Researcher: The target is AhpD, an alkylhydroperoxidase, with this sequence: MTDWVDQLKESMPEYAKDTKLNLDSVIKRSTLDPVEAQACALAAAMSTGNGKLVTFISSNLDVAGHTVERDAAMTASSLMTMTNTWYPFVEMADDANLSGLPPQLRMNAISTHGGTTADRFEAYSLAASIVGKCHFCVKAHYDTLKKNGYTVEQLRDIGRIASVINSVAKVLNS

The starting design is a 79-residue minibinder: SLTLYVDDANILYALAAAAGQYAEEHDLDDYFFVDPFFDDDDDDDDLRWRVTFYGRDPDFFQFVRFALEQLEREARRRR

A model of the two together, with the target as the first chain:
């Protein structure tokens, strides 16, 4: 199930030694369920825009039979990339006439992502939003997960995964 | 359009699922958007979700209002 980690490490240059070791750590030694950890990695990877990394992670989940989690992670990244852009735009514009307008944007995919749990979808949304650096989005998802019983260690591990995946995506895209 | 406020993410997900199912069963192109909202007088634990439903079907709007009422009643009963 984690063969993609070993394959990626072999393709990374010497200057990225710490990134290689961190990738191994955040995926293989996580307090999150192993499938959840890899789906968080997929959500983060998609948010980076690195198509090769997305293919590696999504293909591994697909071959392992975790298509529900794969689809949920990609859906979460798709929606969060939009909201990670829209919410800060409205905030920075600081115009009551703008914030009072209906955005006329679609988010039906919250309900059509293929059936993972609400908690799992929130975890993937948090991972994507950390990459997107949306302060409001990160706080909302973090607090929701904490209320629903995620430990601070699990939440830290979502953050570790998102941070390291963003680093890997940069290295691979260089 | 119809705007509803939801103060629980689990209720939000259940409402979204019910709305999506209704739209599919009735061949509607209706959709929704979710905005987070923090009340100025509340701390961060009082996050609310603003959900705006777009469409032309008045039965859809009645359905989502009813669905939210049922979901909130169910949540109070289980507390």
């Amino acid at each position: 199930m984690t063969d993609w980690v070993d394959q990626l490490k072999e393709s990374m240059p010497e200057y990225a030694k710490d990134t290689k070791l961190n990738l191994d750590s955040v995926i293989k030694r996580s307090t999150l369920d192993p499938v959840e950890a890899q789906a968080c990695a997929l959500a983060a990877a998609m948010s980076t825009g690195n198509g090769k990394l997305v293919t590696f992670i999504s293909s591994n989940l697909d071959v392992a039979g975790h298509t529900v989690e794969r689809d949920a992670a990609m859906t979460a990244s798709s929606l969060m990339t939009m909201t990670n852009t829209w919410y800060p735009f409205v905030e920075m514009a600081d115009d009551a006439n703008l914030s009072g307008l209906p955005p006329q944007l679609r988010m039906n995919a919250i309900s059509t992502h293929g059936g993972t749990t609400a908690d799992r979808f929130e975890a993937y949304s948090l991972a994507a939003s950390i990459v997107g650096k949306c302060h409001f989005c990160v706080k909302a998802h973090y607090d929701t997960l904490k209320k629903n019983g995620y430990t601070v260690e699990q939440l830290r591990d979502i953050g570790r995964i998102a941070s390291v995946i963003n680093s890997v995506a940069k290295v691979l895209n260089s | 359009s119809l705007t509803l406020y939801v103060d629980d993410a689990n209720i939000l997900y259940a409402l979204a699922a019910a709305a999506g199912q209704y739209a599919e069963e009735h061949d509607l192109d209706d959709y929704f958007f979710v905005d987070p909202f923090f009340d100025d007088d509340d701390d961060d634990d009082d996050l609310r979700w603003r959900v705006t439903f777009y469409g032309r079907d008045p039965d859809f709007f009645q359905f989502v209002r009813f669905a939210l009422e049922q979901l909130e009643r169910e949540a109070r009963r289980r507390r």

Where do they meet?

Modeller: The binder's second strand lies along a target loop that includes L105, M107 and N108, and continues toward target Y87 and F136. Its first helix reaches target I110, S111 and E122, while its third strand meets target P102, Q104 and A140. All structures and binding outcomes here are computed predictions, not measurements, and experiments would have to confirm them.

Researcher: What does A16E do? Binder A16, in the first helix, hydrogen-bonds through its backbone to target S111.

Modeller: The modelled interaction gets weaker, and the binder has no reliable placement. A long, charged side chain probably fits poorly where the helix comes so close to the target.

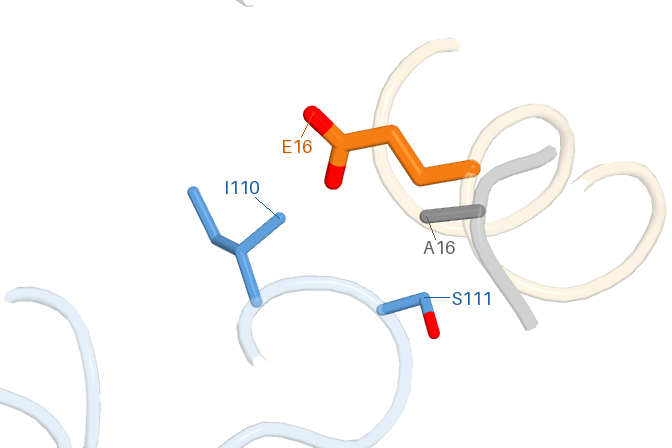
A16E beside target I110 and S111, with the old side chain gray, the new one orange and target residues blue. Only one of the repeated predictions is pictured each time, with dashes for its possible hydrogen bonds; the text follows the consensus of the predictions, so the two can differ.

Researcher: And P36A? This proline in the binder's second strand rests against target Y87 and F136.

Modeller: The predicted effect is negative, with no dependable pose. Alanine offers those aromatic rings less surface and frees the backbone, and either could matter.

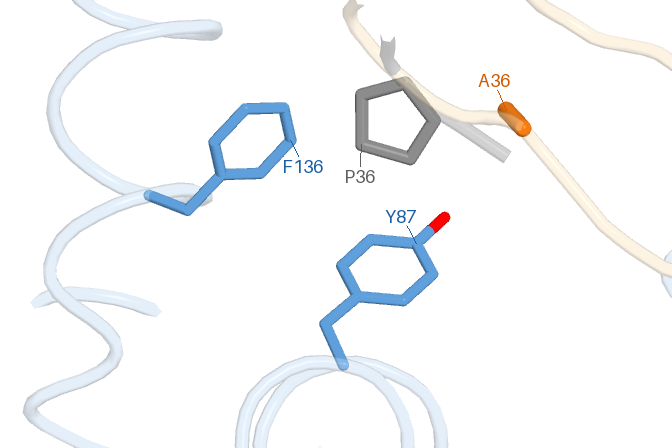
P36A near target Y87 and F136, with the variant laid onto the earlier design's pose.

Researcher: Binder Y13, in the first helix, touches target I110, A118 and E122 and hydrogen-bonds to E122. How does Y13W fare?

Modeller: It is expected to be a weaker binder, and its position is uncertain. Tryptophan is bulkier and lacks the hydroxyl, so it may fit neither the space nor the geometry of the bond to the glutamate.

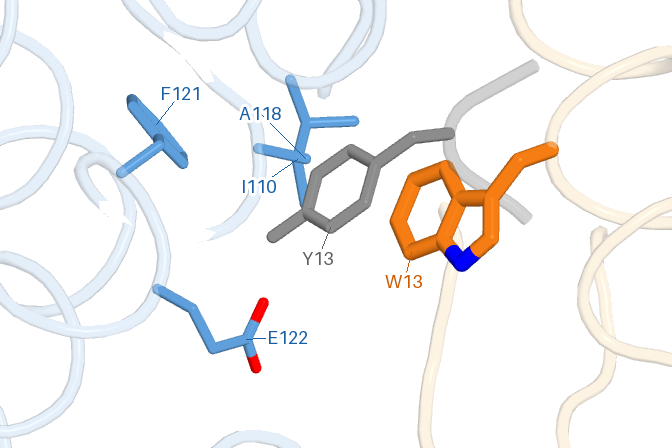
Y13W among target I110, A118, F121 and E122.

Researcher: What about A17E+Y54H? Binder A17, in the first helix, grazes target S111. Binder Y54, in the third strand, lies against target P102 and Q104 and hydrogen-bonds to the Q104 backbone.

Modeller: This variant is predicted to bind more weakly, without a trustworthy pose. An added charge or a shorter ring could be responsible, and the pair cannot tell us which.

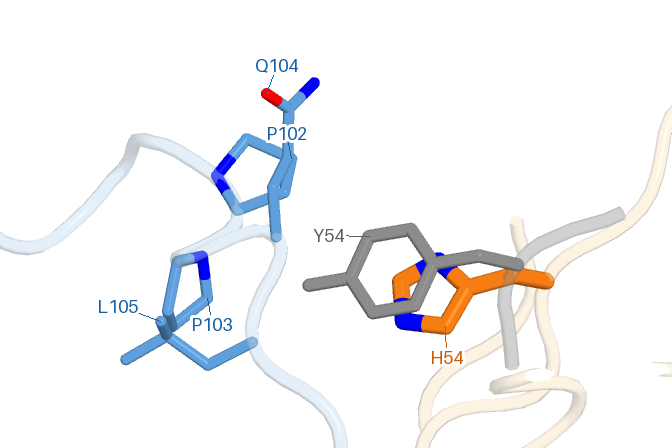
Y54H near target P102, P103, Q104 and L105, with the variant laid onto the earlier design's pose.

Researcher: Consider D30A+F32E. Binder D30, in a loop, makes a backbone hydrogen bond to target N108. Binder F32, in the second strand, pairs backbone to backbone with target M107, also bonds to N108, and leans on both residues and I110.

Modeller: The modelled interaction gets weaker, and no clear pose emerges. Putting a carboxylate beside methionine and isoleucine is a plausible cause, though the substitutions are not separated.

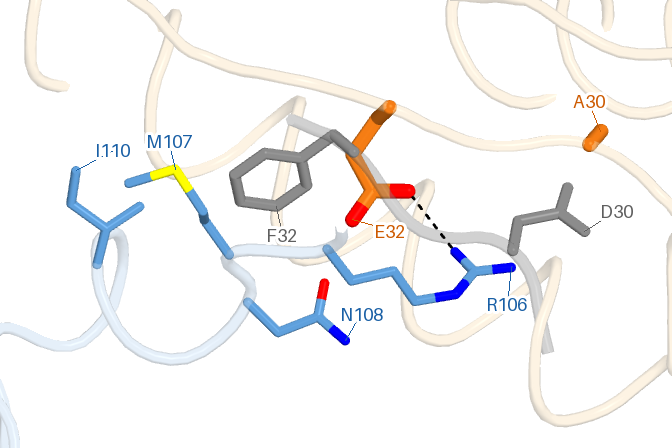
F32E and D30A beside target R106, M107, N108 and I110.

Researcher: And D44Y+L47A? Binder D44 is a loop residue with no consistent target contact, while binder L47, in the third strand, touches target A140.

Modeller: The predicted effect is about neutral, so the starting design remains the current lead. The new tyrosine rests against target K139, but the alanine has no steady partner. The gain and loss may cancel, or both may matter little.

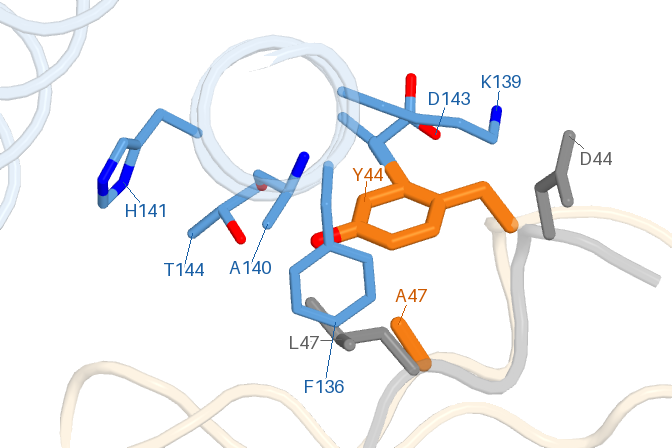
D44Y and L47A near target F136, K139, A140, H141, D143 and T144.

Researcher: What happens with G20N+D30A? Binder G20, in the first helix, only brushes target S111, and D30 has that backbone bond to target N108.

Modeller: The modelled interaction gets much stronger, and this becomes the current lead. Binder N20 hydrogen-bonds to target N108, including its backbone, and to S111, while A30 keeps the backbone bond. Elsewhere, binder D35 gains a hydrogen bond to target Y87, and L47 reaches target T144. Binder D29 loses its backbone bond to target R106, and F33 and P36 lose contact with target W86 and Y87, respectively.

Asparagine's amide can both donate and accept hydrogen bonds, which probably suits this polar patch. Still, neither substitution is seen alone, so the credit belongs to the pair.

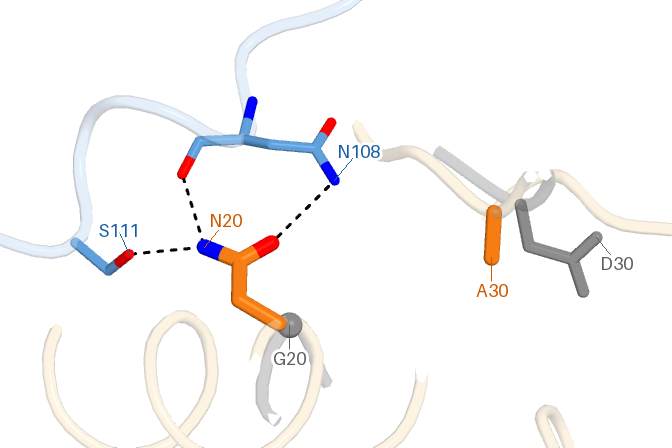
G20N and D30A beside target N108 and S111.

Researcher: On that lead, what does F33A do? Binder F33, in the second strand, nestles against target M82, P103, L105 and M107.

Modeller: It is expected to be a much weaker binder, with no credible placement. The ring likely anchors the strand in this hydrophobic cluster, which a methyl group cannot fill.

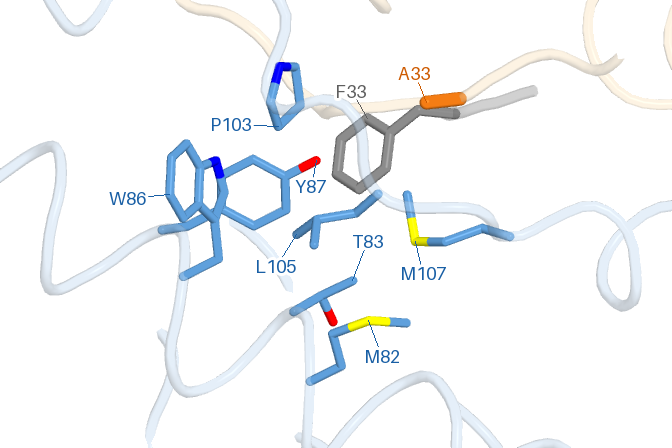
F33A among target M82, T83, W86, Y87, P103, L105 and M107.

Researcher: Further along that strand, binder F38 touches target F136, K139 and A140. What about F38Y?

Modeller: It is predicted to bind more tightly, so the current lead now carries G20N+D30A+F38Y. The ring still meets target F136 and K139, though no longer A140, and the residue adds hydrogen bonds to D143 and the K139 backbone. The hydroxyl appears to find polar partners at the edge of a nonpolar patch.

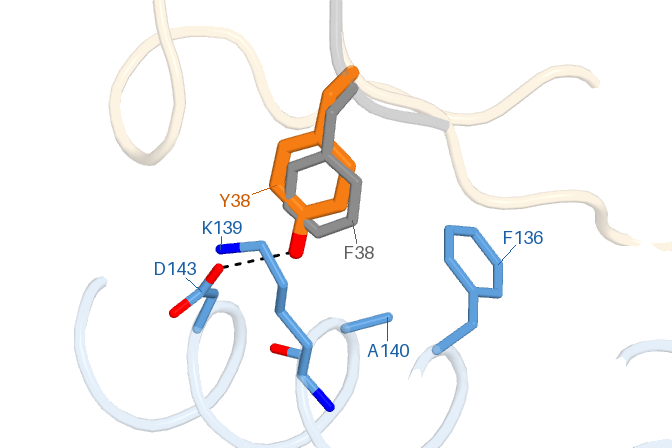
F38Y beside target F136, K139, A140 and D143.

Researcher: How does Y54H fare by itself? The binder's tyrosine still sits against target P102 and Q104, bonded to the Q104 backbone.

Modeller: The predicted effect is strongly negative, and the pose becomes unreliable. Histidine is shorter and more polar, so it probably cannot both cover the proline and reach that backbone.

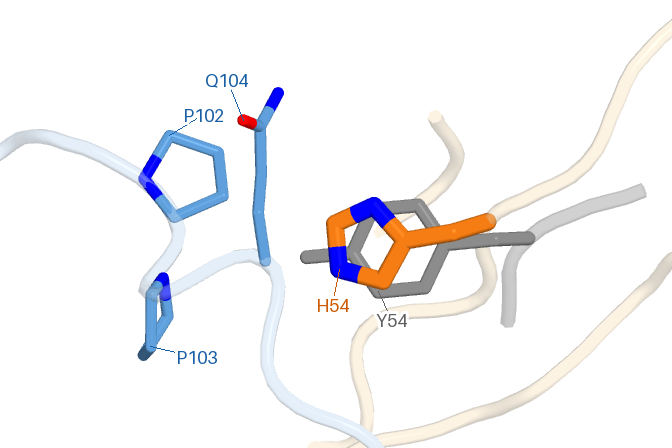
Y54H near target P102, P103 and Q104.

Researcher: And D35N+Y54H? Binder D35, in the second strand, hydrogen-bonds to target Y87, and Y54 contacts target P102 and Q104.

Modeller: The modelled interaction gets much weaker, again without a settled pose. Y54H alone does that, so we learn only that D35N fails to compensate.

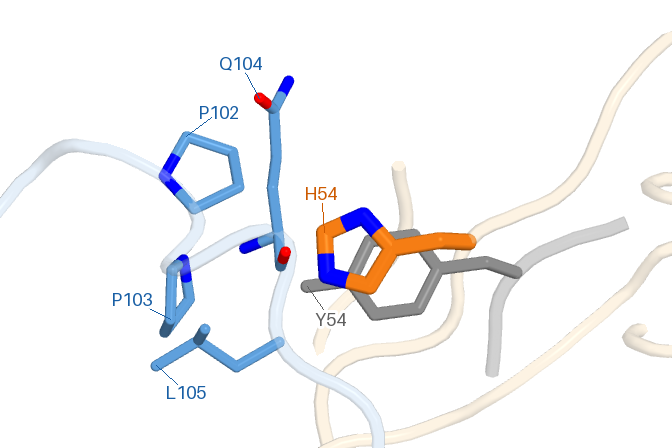
Y54H beside target P102, P103, Q104 and L105.

Researcher: In the current lead, binder P36 lies against target F136 and A140. What does P36I do?

Modeller: This variant is predicted to bind far more weakly. Isoleucine keeps both contacts, but binder Y13 no longer rests on target E122, A16 loses target I110, and Y38 loses its bond to the target K139 backbone. Since alanine is also unfavorable, proline's particular shape or backbone constraint may help align the wider interface.

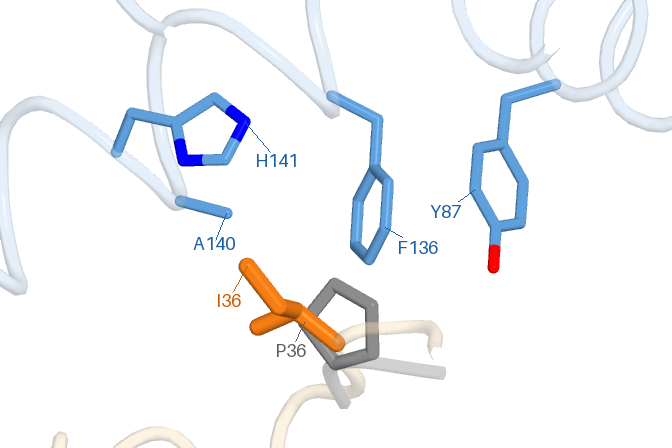
P36I near target Y87, F136, A140 and H141.

Researcher: Take F32L+D35Q. Binder F32 has its backbone bonds and its contacts with target M107, N108 and I110, and D35 bonds to target Y87.

Modeller: The predicted effect is strongly negative, and the binder cannot be placed with confidence. Leucine is hydrophobic but lacks the broad ring, while glutamine changes both reach and charge. Either could contribute.

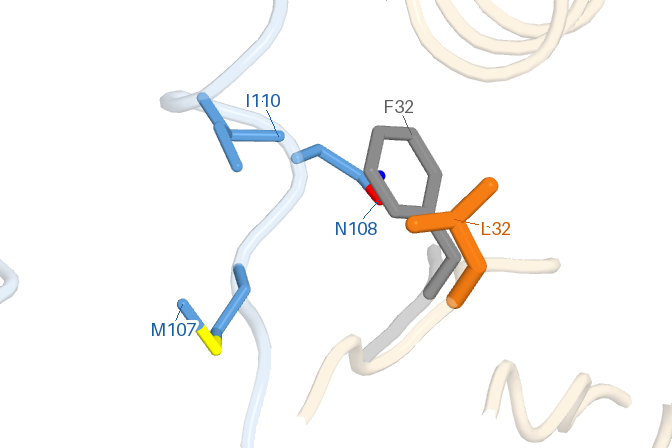
F32L beside target M107, N108 and I110.

Researcher: What about F33A+Y54H? Binder F33 now touches target P103, L105 and M107, and Y54 meets target P102 and Q104.

Modeller: It is expected to be a far weaker binder, with no dependable pose. Each substitution is damaging alone, and together they presumably remove much of the grip on this target loop.

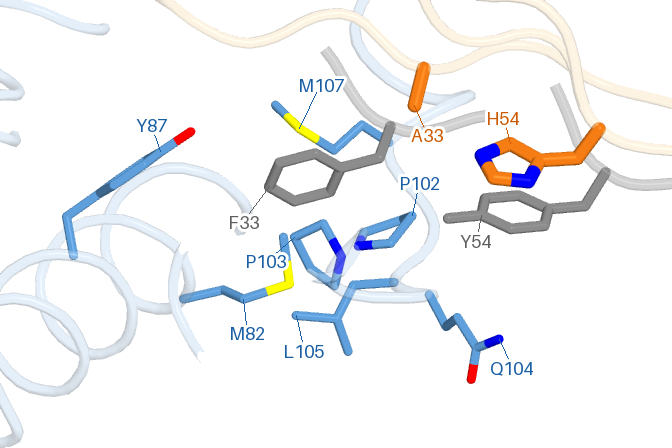
F33A and Y54H near target M82, Y87, P102, P103, Q104, L105 and M107, with the variant laid onto the earlier design's pose.

Researcher: And L12M+D35N? Binder L12, in the first helix, has no regular target partner, and D35 bonds to target Y87.

Modeller: The modelled interaction gets weaker. The methionine just reaches target I110, and the asparagine keeps the bond to Y87 and also lies against it. However, binder L47 and W49 both lose target T144. That loss may matter, but the contacts do not show which substitution causes it.

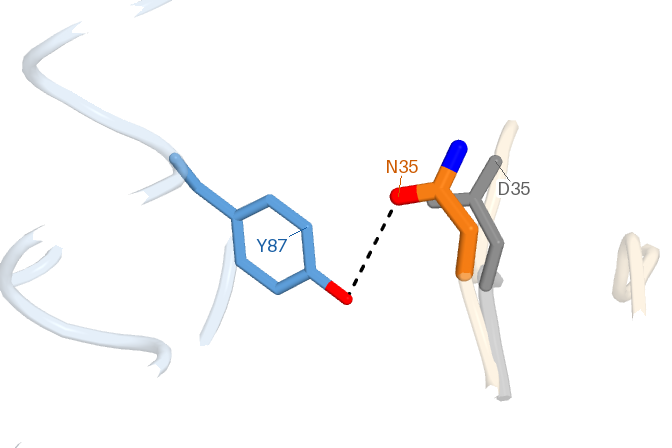
D35N beside target Y87.

Researcher: How about F33A+T52D? Binder F33 contacts target P103, L105 and M107, and T52, in the third strand, skims target P102.

Modeller: It is predicted to bind much more weakly, and its placement is uncertain. Losing the F33 ring is enough to explain that, leaving the aspartate's own effect unknown.

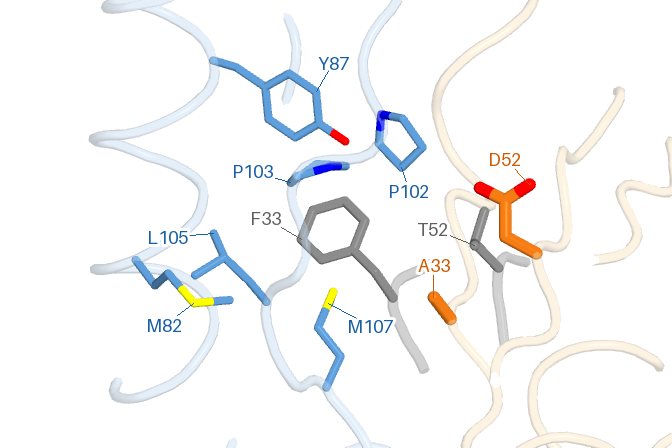
F33A and T52D near target M82, Y87, P102, P103, L105 and M107, with the variant laid onto the earlier design's pose.

Researcher: What does A17E do alone? The binder's alanine makes only a glancing contact with target S111.

Modeller: The predicted effect is strongly negative. Glutamate still only grazes S111, while binder A16 loses target I110 and N20 loses its bond to the target N108 backbone. The larger, charged side chain may shift the helix and disturb its neighbors.

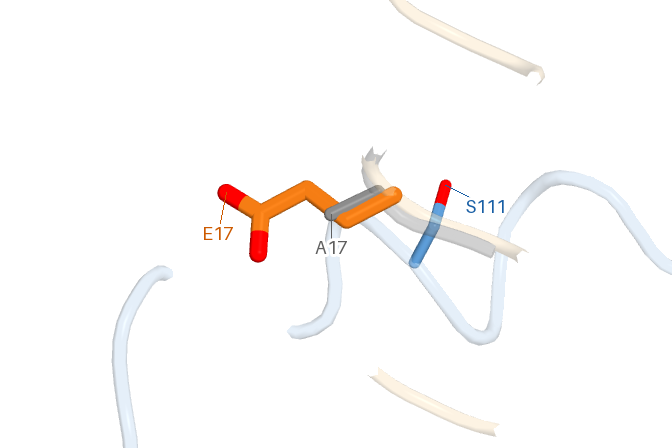
A17E beside target S111.

Researcher: Which design is best overall?

Modeller: The one carrying G20N+D30A+F38Y. It has a confidently modelled interface and is expected to be a much stronger binder than the start. Its sequence is: SLTLYVDDANILYALAAAANQYAEEHDLDAYFFVDPFYDDDDDDDDLRWRVTFYGRDPDFFQFVRFALEQLEREARRRR

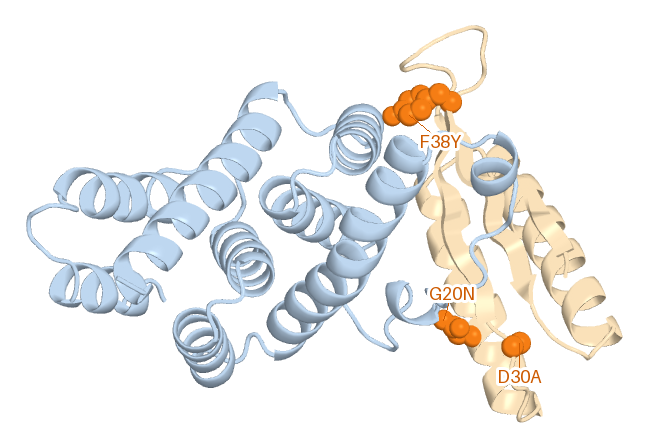
The whole final complex, with the target pale blue, the binder pale orange and the side chains that differ from the start as orange spheres.

Researcher: So what does this target want from a binder?

Modeller: The predictions favor a strand that pairs with the backbone of target M107, supported by aromatic side chains. Binder F33 fills the hydrophobic patch at target P103, L105 and M107, Y54 covers target P102 and bonds to Q104, and Y13 lies against target I110 and bonds to E122. Binder F32 and D35 also look worth keeping, although neither is changed alone.

They also favor proline at binder position 36 against target F136, and hydrogen-bonding groups within reach of polar partners: Y38 toward target K139 and D143, and N20, accompanied by A30, toward target N108. Binder positions 16 and 17 seem best kept small, while 44 and 47 tolerate at least one joint change. What the predictions disfavor is glutamate where the helix approaches target S111, shrinking the rings at 33 or 54, enlarging the one at 13, and exchanging the proline for alanine or isoleucine.